User: The target is acyl carrier protein from Parasutterella excrementihominis.

Target sequence: MKQYTREEIYNEVVGIMNKLFEIPTDEITSESKLMDDLDLDSIDAVEMIVQLQKMTGKRIQPEQFQSVRTVNDVVDVLEKLLNENNQKN

Starting binder: PREEIRRLFERRIDFAREVDDPDLLEIFSVFMSQELERILRRFGDDLDEEERDEIKEVIEKIAEYDPDDDKDELIDYIEIIERIVLKDDD

Here is the predicted structure of the unmutated complex.
């Protein structure tokens, strides 16, 4: 069974933000607020979700992102998503 | 700043029209509601209490948007806020 470490998930999220939005990776922390600190808008958020779905091969449900504010919140959602599927296998 | 705000709203409306995936549209509506609350805080000084309350009610409808509903309802909500913020007649 493949499990993703939290560090692996964080690095992928940061890489997507750098690649899609040209945010320097050294300016991103787990406490960075997506909109307030990183200047992402609502369209950017959707584009990020599309890339996260491609990365994971998993469908992200809207209620999973309802309370997302920070990079750490994104990592939390992905960690649950990737690790919950292990029980089905 | 007024023309920049108008372009901001129109870009979101165009984006909503282009998104066919109902899950992505619902995700968009959640983040859009957060973005609109920030806009209200930054640009709401010129609005009276009734206008601000109206915007807050519409923001809640955007946040609770059900993608099984007509997408035009979401777009209508965004346009209502645009008109109030820009003080457009309608």
């Amino acid at each position: 069974m493949k499990q993703y470490t939290r560090e692996e998930i964080y690095n992928e999220v940061v890489g997507i933000m750098n690649k899609l939005f040209e945010i320097p990776t050294d300016e991103i922390t787990s406490e960075s607020k997506l909109m307030d600190d990183l200047d992402l808008d609502s369209i950017d958020a959707v584009e990020m979700i599309v890339q996260l779905q491609k990365m994971t091969g998993k469908r992200i449900q809207p209620e999973q992102f309802q309370s997302v504010r920070t990079v750490n919140d994104v990592v939390d959602v992905l960690e649950k998503l990737l690790n919950e599927n292990n029980q089905k296998n | 700043p007024r023309e920049e705000i108008r372009r901001l709203f129109e870009r979101r409306i165009d984006f909503a029209r282009e998104v066919d995936d109902p899950d992505l549209l619902e995700i968009f509506s959640v983040f859009m509601s957060q973005e609109l609350e920030r806009i209200l805080r930054r640009f709401g000084d010129d609005l009276d209490e009734e206008e601000r309350d109206e915007i807050k009610e519409v923001i809640e409808k955007i946040a609770e948007y059900d993608p099984d509903d007509d997408k035009d309802e979401l777009i209508d909500y965004i346009e209502i806020i645009e008109r109030i913020v820009l003080k457009d007649d309608d």

All structures and binding effects here are computed, not measured.

Imagine changing the binder's leucine 24 to tyrosine. How would affinity compare?

Model: Predicted affinity is roughly unchanged, so the starting design stays. On the binder's second helix, tyrosine keeps leucine's packing against target Val46 and Val50. It adds a hydrogen bond to Gln53, with no evident benefit.

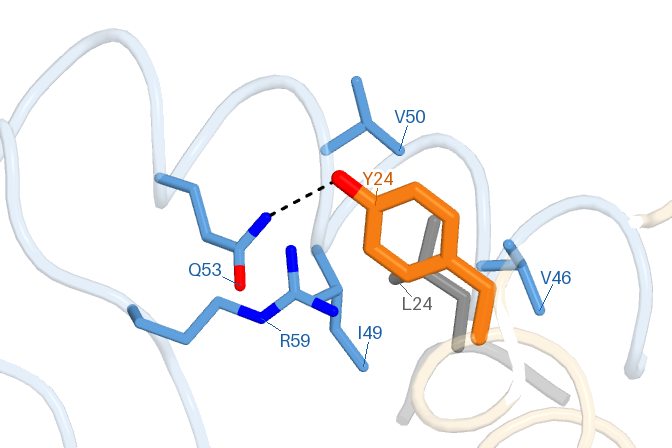
Leucine 24 to tyrosine near target Val46, Val50 and Gln53, with the old side chain gray, the new one orange and target residues blue. The close-ups each come from a single predicted structure, whose polar contacts are dashed; the text counts only contacts that most of the models share.

User: Would changing arginine 11, aspartate 23 and phenylalanine 28 all to valine weaken or strengthen binding?

Model: The prediction is much weaker binding. Val11, on the first helix, hardly reaches target Ile43, and Val23 loses the salt bridge to target Arg59. Val28 still meets target Ser42 and Val46, but neighboring binder residues lose packing. The shorter side chains may together leave the interface underfilled.

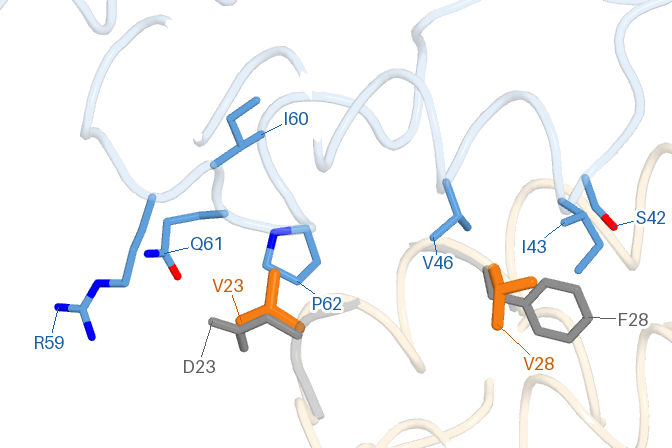
Aspartate 23 and phenylalanine 28 to valine, near target Ser42, Val46, Arg59 and Pro62.

User: Does arginine 11 to tyrosine improve binding?

Model: No, predicted binding stays about the same. Both side chains rest against target Ile43, suggesting that this contact needs no positive charge.

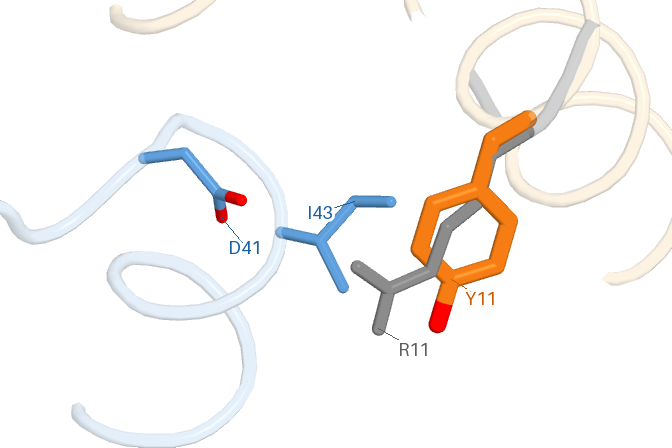
Arginine 11 to tyrosine, near target Asp41 and Ile43.

User: What is the net effect of phenylalanine 15 to leucine, glutamate 26 to valine and phenylalanine 28 to tyrosine?

Model: Essentially none is predicted. Each replacement keeps its target partners: Ile43 and Val46 for Leu15, Pro62 for Val26, and Ser42 and Val46 for Tyr28. Some nearby packing is lost, apparently at little cost.

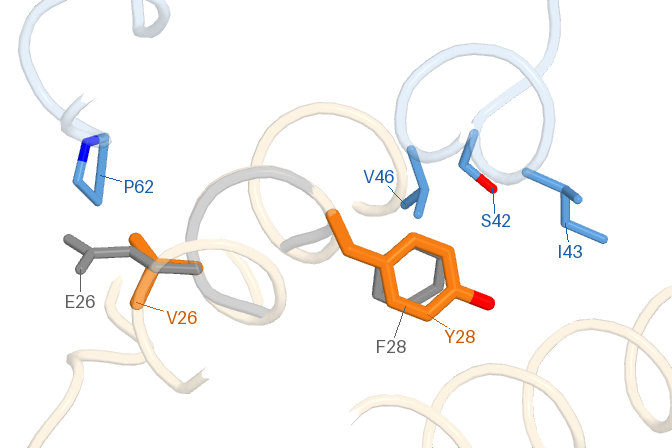
Phenylalanine 28 to tyrosine and glutamate 26 to valine, near target Ser42, Val46 and Pro62.

User: Suppose only valine 30 changes to isoleucine. How does affinity compare?

Model: Predicted affinity is higher, making this the best design so far. Valine only grazes target Gln66, while isoleucine packs against it, probably thanks to its extra carbon. Nearby, binder Gln34 gains contact with target Met35, and binder Arg41 forms a salt bridge with target Asp36.

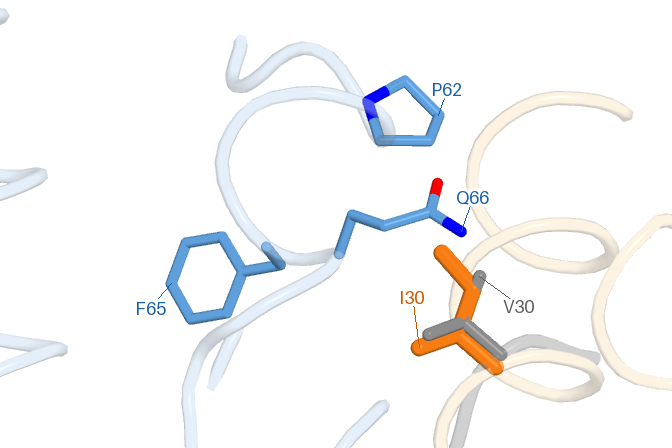
Valine 30 to isoleucine, near target Pro62, Phe65 and Gln66.

User: Would adding isoleucine 27 to leucine, glutamine 34 to isoleucine and arginine 38 to valine make binding weaker or stronger?

Model: Neither, by the prediction. Leu27 extends its packing to target Phe65, and Ile34 adds target Arg69, but Val38 gives up the salt bridge to target Asp36. The gains and losses may cancel.

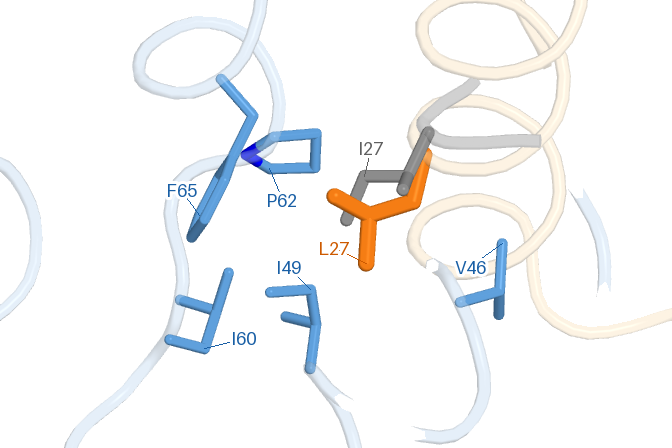
Isoleucine 27 to leucine, near target Ile49, Pro62 and Phe65.

User: Does isoleucine 27 to leucine help on its own?

Model: No, computed binding is similar, so isoleucine stays. Leucine keeps target Ile49 and Pro62 and again reaches Phe65. However, binder Asp21 loses its salt bridge to target Arg59, and binder Leu24 loses target Val46, perhaps offsetting the gain.

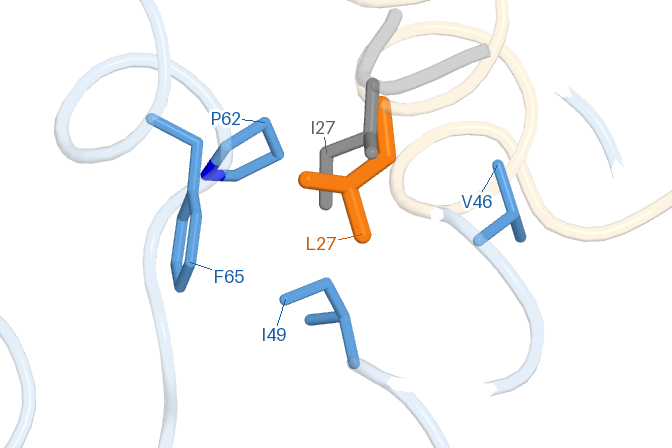
Isoleucine 27 to leucine, near target Val46, Ile49, Pro62 and Phe65.

User: What is the net effect of aspartate 23 to glutamate, glutamate 26 to lysine and glutamine 34 to lysine?

Model: No net effect is expected. Glu23 preserves the salt bridge to target Arg59. Lys26 removes a like-charge pairing with target Glu63, and Lys34 hydrogen-bonds to the backbone of target Gln66. Both look favorable, so the contacts do not explain the tie.

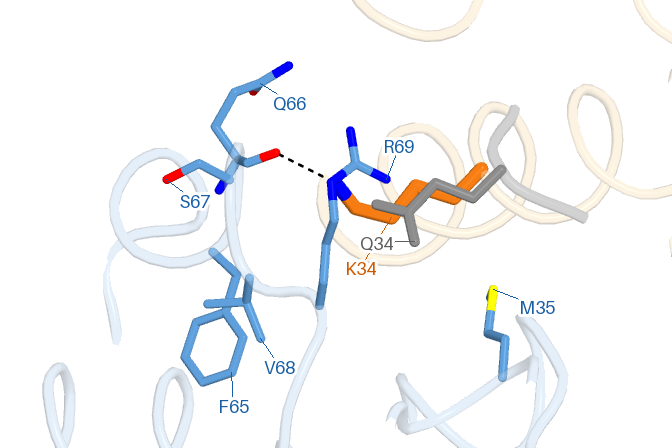
Glutamine 34 to lysine, near target Met35, Gln66 and Arg69.

User: Imagine phenylalanine 15 to isoleucine, glutamate 35 to alanine and arginine 38 to methionine. How would affinity compare?

Model: Predicted affinity is far lower, and the mutant cannot be placed reliably on the target, so its contacts are unknown. Alanine cannot make Glu35's hydrogen bonds to target Ser42, nor methionine Arg38's salt bridge to target Asp36. Arg38 was lost earlier without net harm, which casts more suspicion on position 35 or 15.

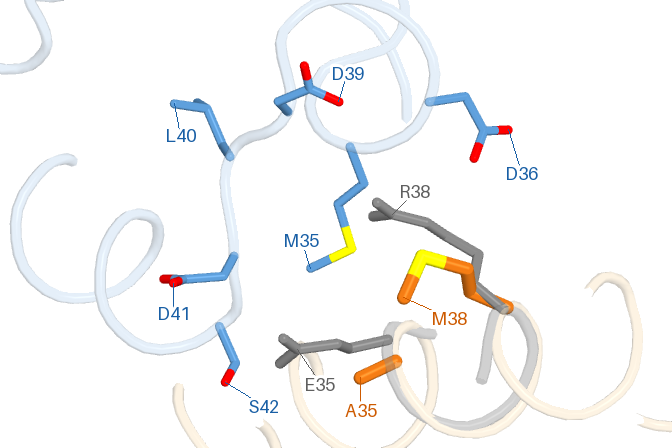
Glutamate 35 to alanine and arginine 38 to methionine, overlaid on the earlier design's pose near target Met35, Asp36 and Ser42.

User: Would changing aspartate 21, phenylalanine 28 and phenylalanine 31 all to tyrosine weaken or strengthen binding?

Model: Modelled binding is much weaker. Tyr21, in a loop, loses the salt bridge to target Arg59. Tyr28 adds contact with target Ile43, and Tyr31 keeps its packing while hydrogen-bonding to the backbone of target Val68. Earlier mutants tolerated Tyr28 and the loss of that bridge, so the hydroxyl of Tyr31 may fit poorly in its largely nonpolar site.

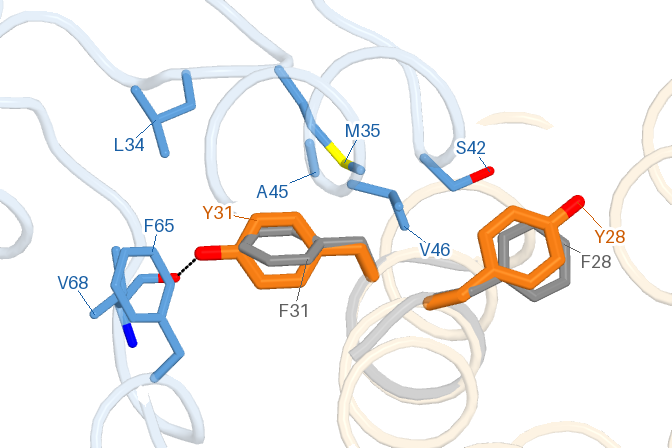
Phenylalanines 31 and 28 to tyrosine, near target Met35, Ser42, Phe65 and Val68.

User: Do arginine 11 to methionine, isoleucine 30 to leucine and glutamate 35 to alanine improve binding?

Model: No, predicted binding falls sharply. Met11 scarcely touches target Ile43, Leu30 leaves target Gln66, and Ala35 loses the hydrogen bonds to target Ser42. Both mutants carrying Ala35 fare badly, suggesting those bonds matter, though neither isolates the mutation.

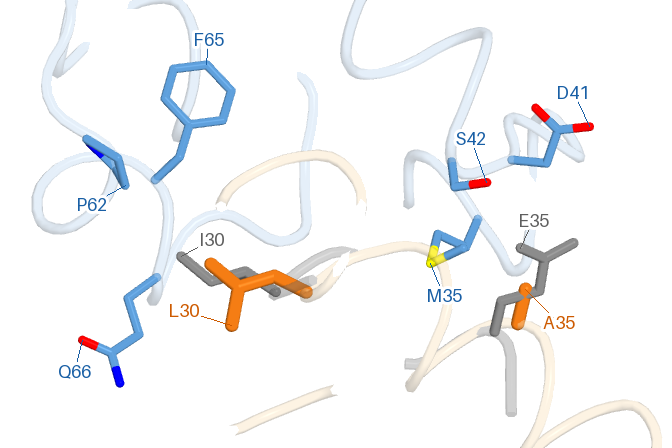
Glutamate 35 to alanine and isoleucine 30 to leucine, near target Ser42, Pro62 and Gln66.

User: What is the net effect of proline 1 to serine, arginine 12 to lysine and aspartate 23 to tyrosine?

Model: A predicted gain, and this becomes the best design so far. Ser1 makes no lasting contact. Lys12 keeps the salt bridge to target Asp41 and adds a hydrogen bond to Ser42. Tyr23 trades the bridge to target Arg59 for packing on Gln53 and Ile60, with hydrogen bonds to Gln53 and the Ile60 backbone. A ring with a polar tip plausibly suits this mixed surface, but the credit cannot be separated.

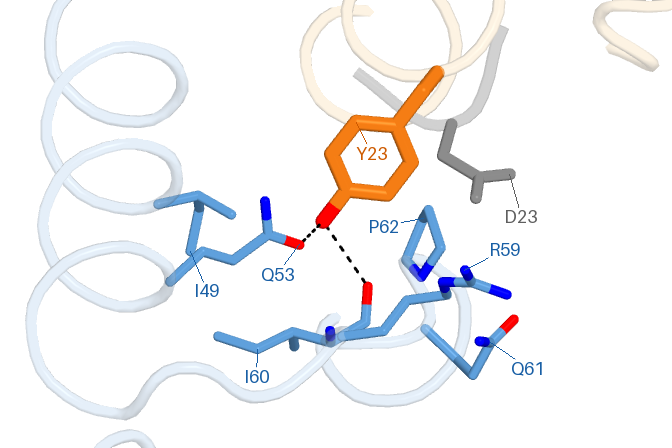
Aspartate 23 to tyrosine, near target Gln53, Arg59, Ile60 and Pro62.

User: Suppose that design gets phenylalanine 15 to leucine, phenylalanine 31 to methionine and glutamate 37 to arginine. How does affinity compare?

Model: Computed affinity is much lower. Leu15 loses target Val46, Met31 loses target Met35, and Arg37 gives up a marginal contact with target Arg69. Leu15 was tolerated before, so losing the broad ring at 31 is a plausible cause.

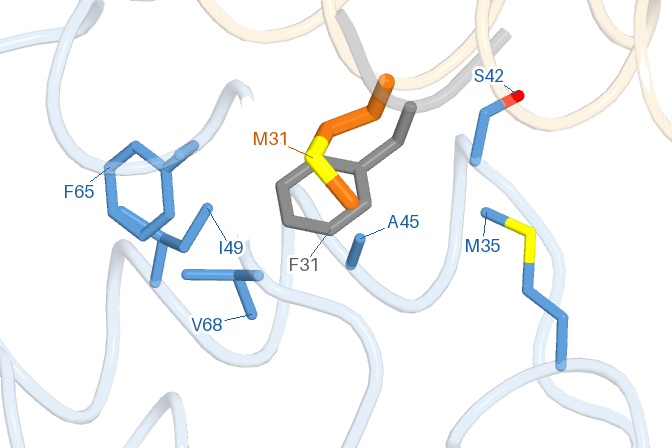
Phenylalanine 31 to methionine, near target Met35, Ser42, Ala45 and Phe65.

User: Would phenylalanine 15 to tyrosine, glutamate 26 to arginine and isoleucine 27 to leucine bind weaker or stronger?

Model: Stronger, in the prediction, so all are carried forward. Tyr15 keeps target Ile43 but loses Val46, and Leu27 adds target Phe65. Arg26 turns the like-charge pairing with target Glu63 into a salt bridge. That bridge may contribute, since Leu27 alone changed little earlier and Lys26 formed none.

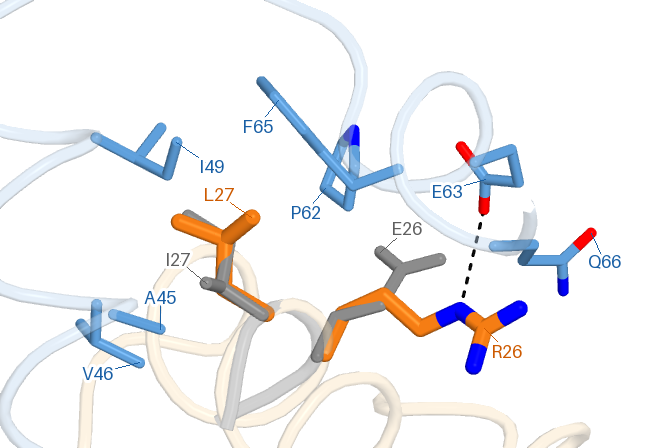
Isoleucine 27 to leucine and glutamate 26 to arginine, near target Pro62, Glu63 and Phe65.

User: Do glutamate 10 to aspartate, methionine 32 to alanine and arginine 38 to valine help?

Model: No, predicted binding holds about steady. Position 10 has no stable contact either way, Ala32 only brushes target Ser42, and Val38 loses salt bridges to target Asp36 and Asp39. Binder Lys12 also loses its contacts, but a new bridge from binder Arg11 to target Asp44 may compensate.

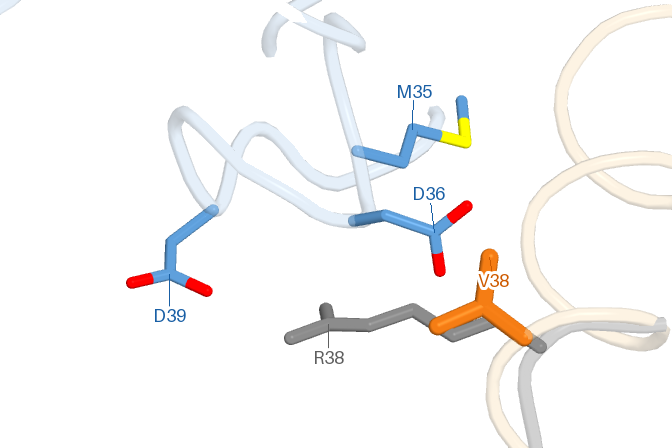
Arginine 38 to valine, near target Met35, Asp36 and Asp39.

User: What is the net effect of lysine 12 to methionine, arginine 26 to tyrosine and phenylalanine 31 to isoleucine?

Model: A large predicted loss. Met12 cannot bridge to target Asp41, and Tyr26 has only a hydrogen bond in place of the bridge to target Glu63. Ile31 picks up target Val46 but loses Met35, Ile49 and Phe65. Thinner packing and lost charge pairs could both contribute.

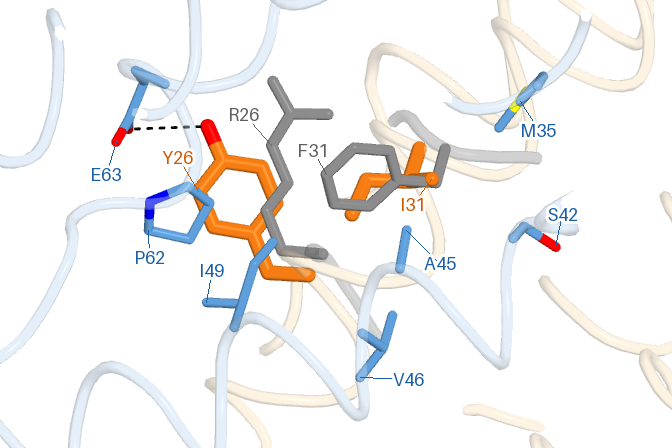
Phenylalanine 31 to isoleucine and arginine 26 to tyrosine, near target Met35, Ile49, Pro62 and Glu63.

User: Imagine methionine 32 to alanine alone. How would affinity compare?

Model: Expected affinity is comparable, so methionine stays. Its packing on target Ser42 seems dispensable. Again binder Lys12 lets go while binder Arg11 pairs with target Asp44.

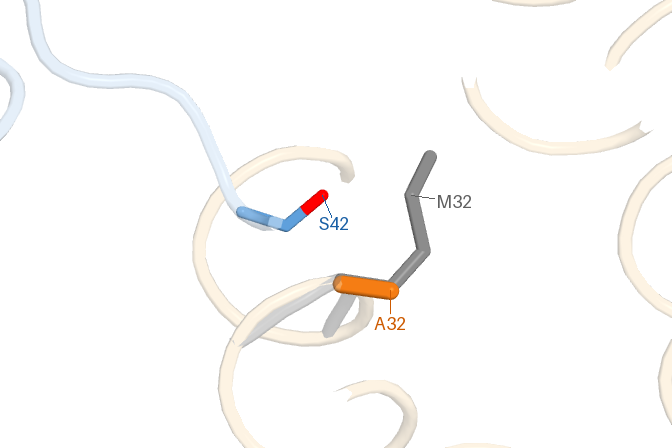
Methionine 32 to alanine, near target Ser42.

User: Which design is best overall, and what does this target want?

Model: The best carries Ser1, Lys12, Tyr15, Tyr23, Arg26, Leu27 and Ile30. It is predicted to bind far better than the start, with a confidently modelled interface.

Final sequence: SREEIRRLFERKIDYAREVDDPYLLRLFSIFMSQELERILRRFGDDLDEEERDEIKEVIEKIAEYDPDDDKDELIDYIEIIERIVLKDDD

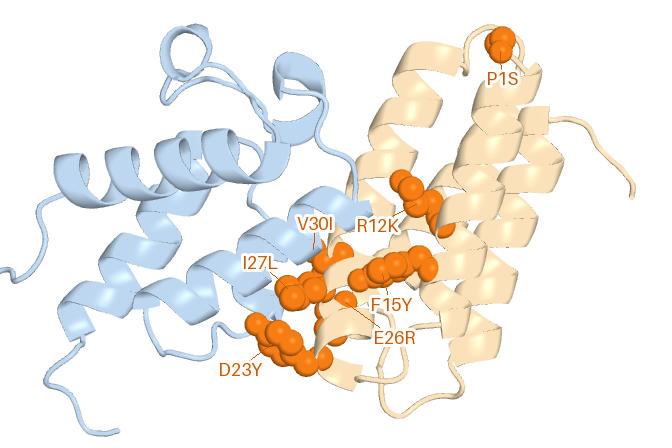
The final complex, with the target pale blue, the binder pale orange and mutated side chains as orange spheres.

The predictions favor a nonpolar core on the binder's second helix: Phe31 against target Met35, Ala45, Ile49 and Phe65, leucine or isoleucine at 27 against Ile49 and Pro62, and Ile30 against Gln66. Only Ile30 gives a gain by itself.

Around that core, they favor binder Glu35 hydrogen-bonding to target Ser42, Tyr23 reaching target Gln53 and Ile60, and positive residues at 12 and 26 facing target Asp41 and Glu63. Binder positions 24, 32 and 38 appear more forgiving.

Avoid replacing Phe31, trimming Glu35 to alanine, or shortening 11, 23 and 28 together. Each accompanies large predicted losses, although always in mutants with several changes.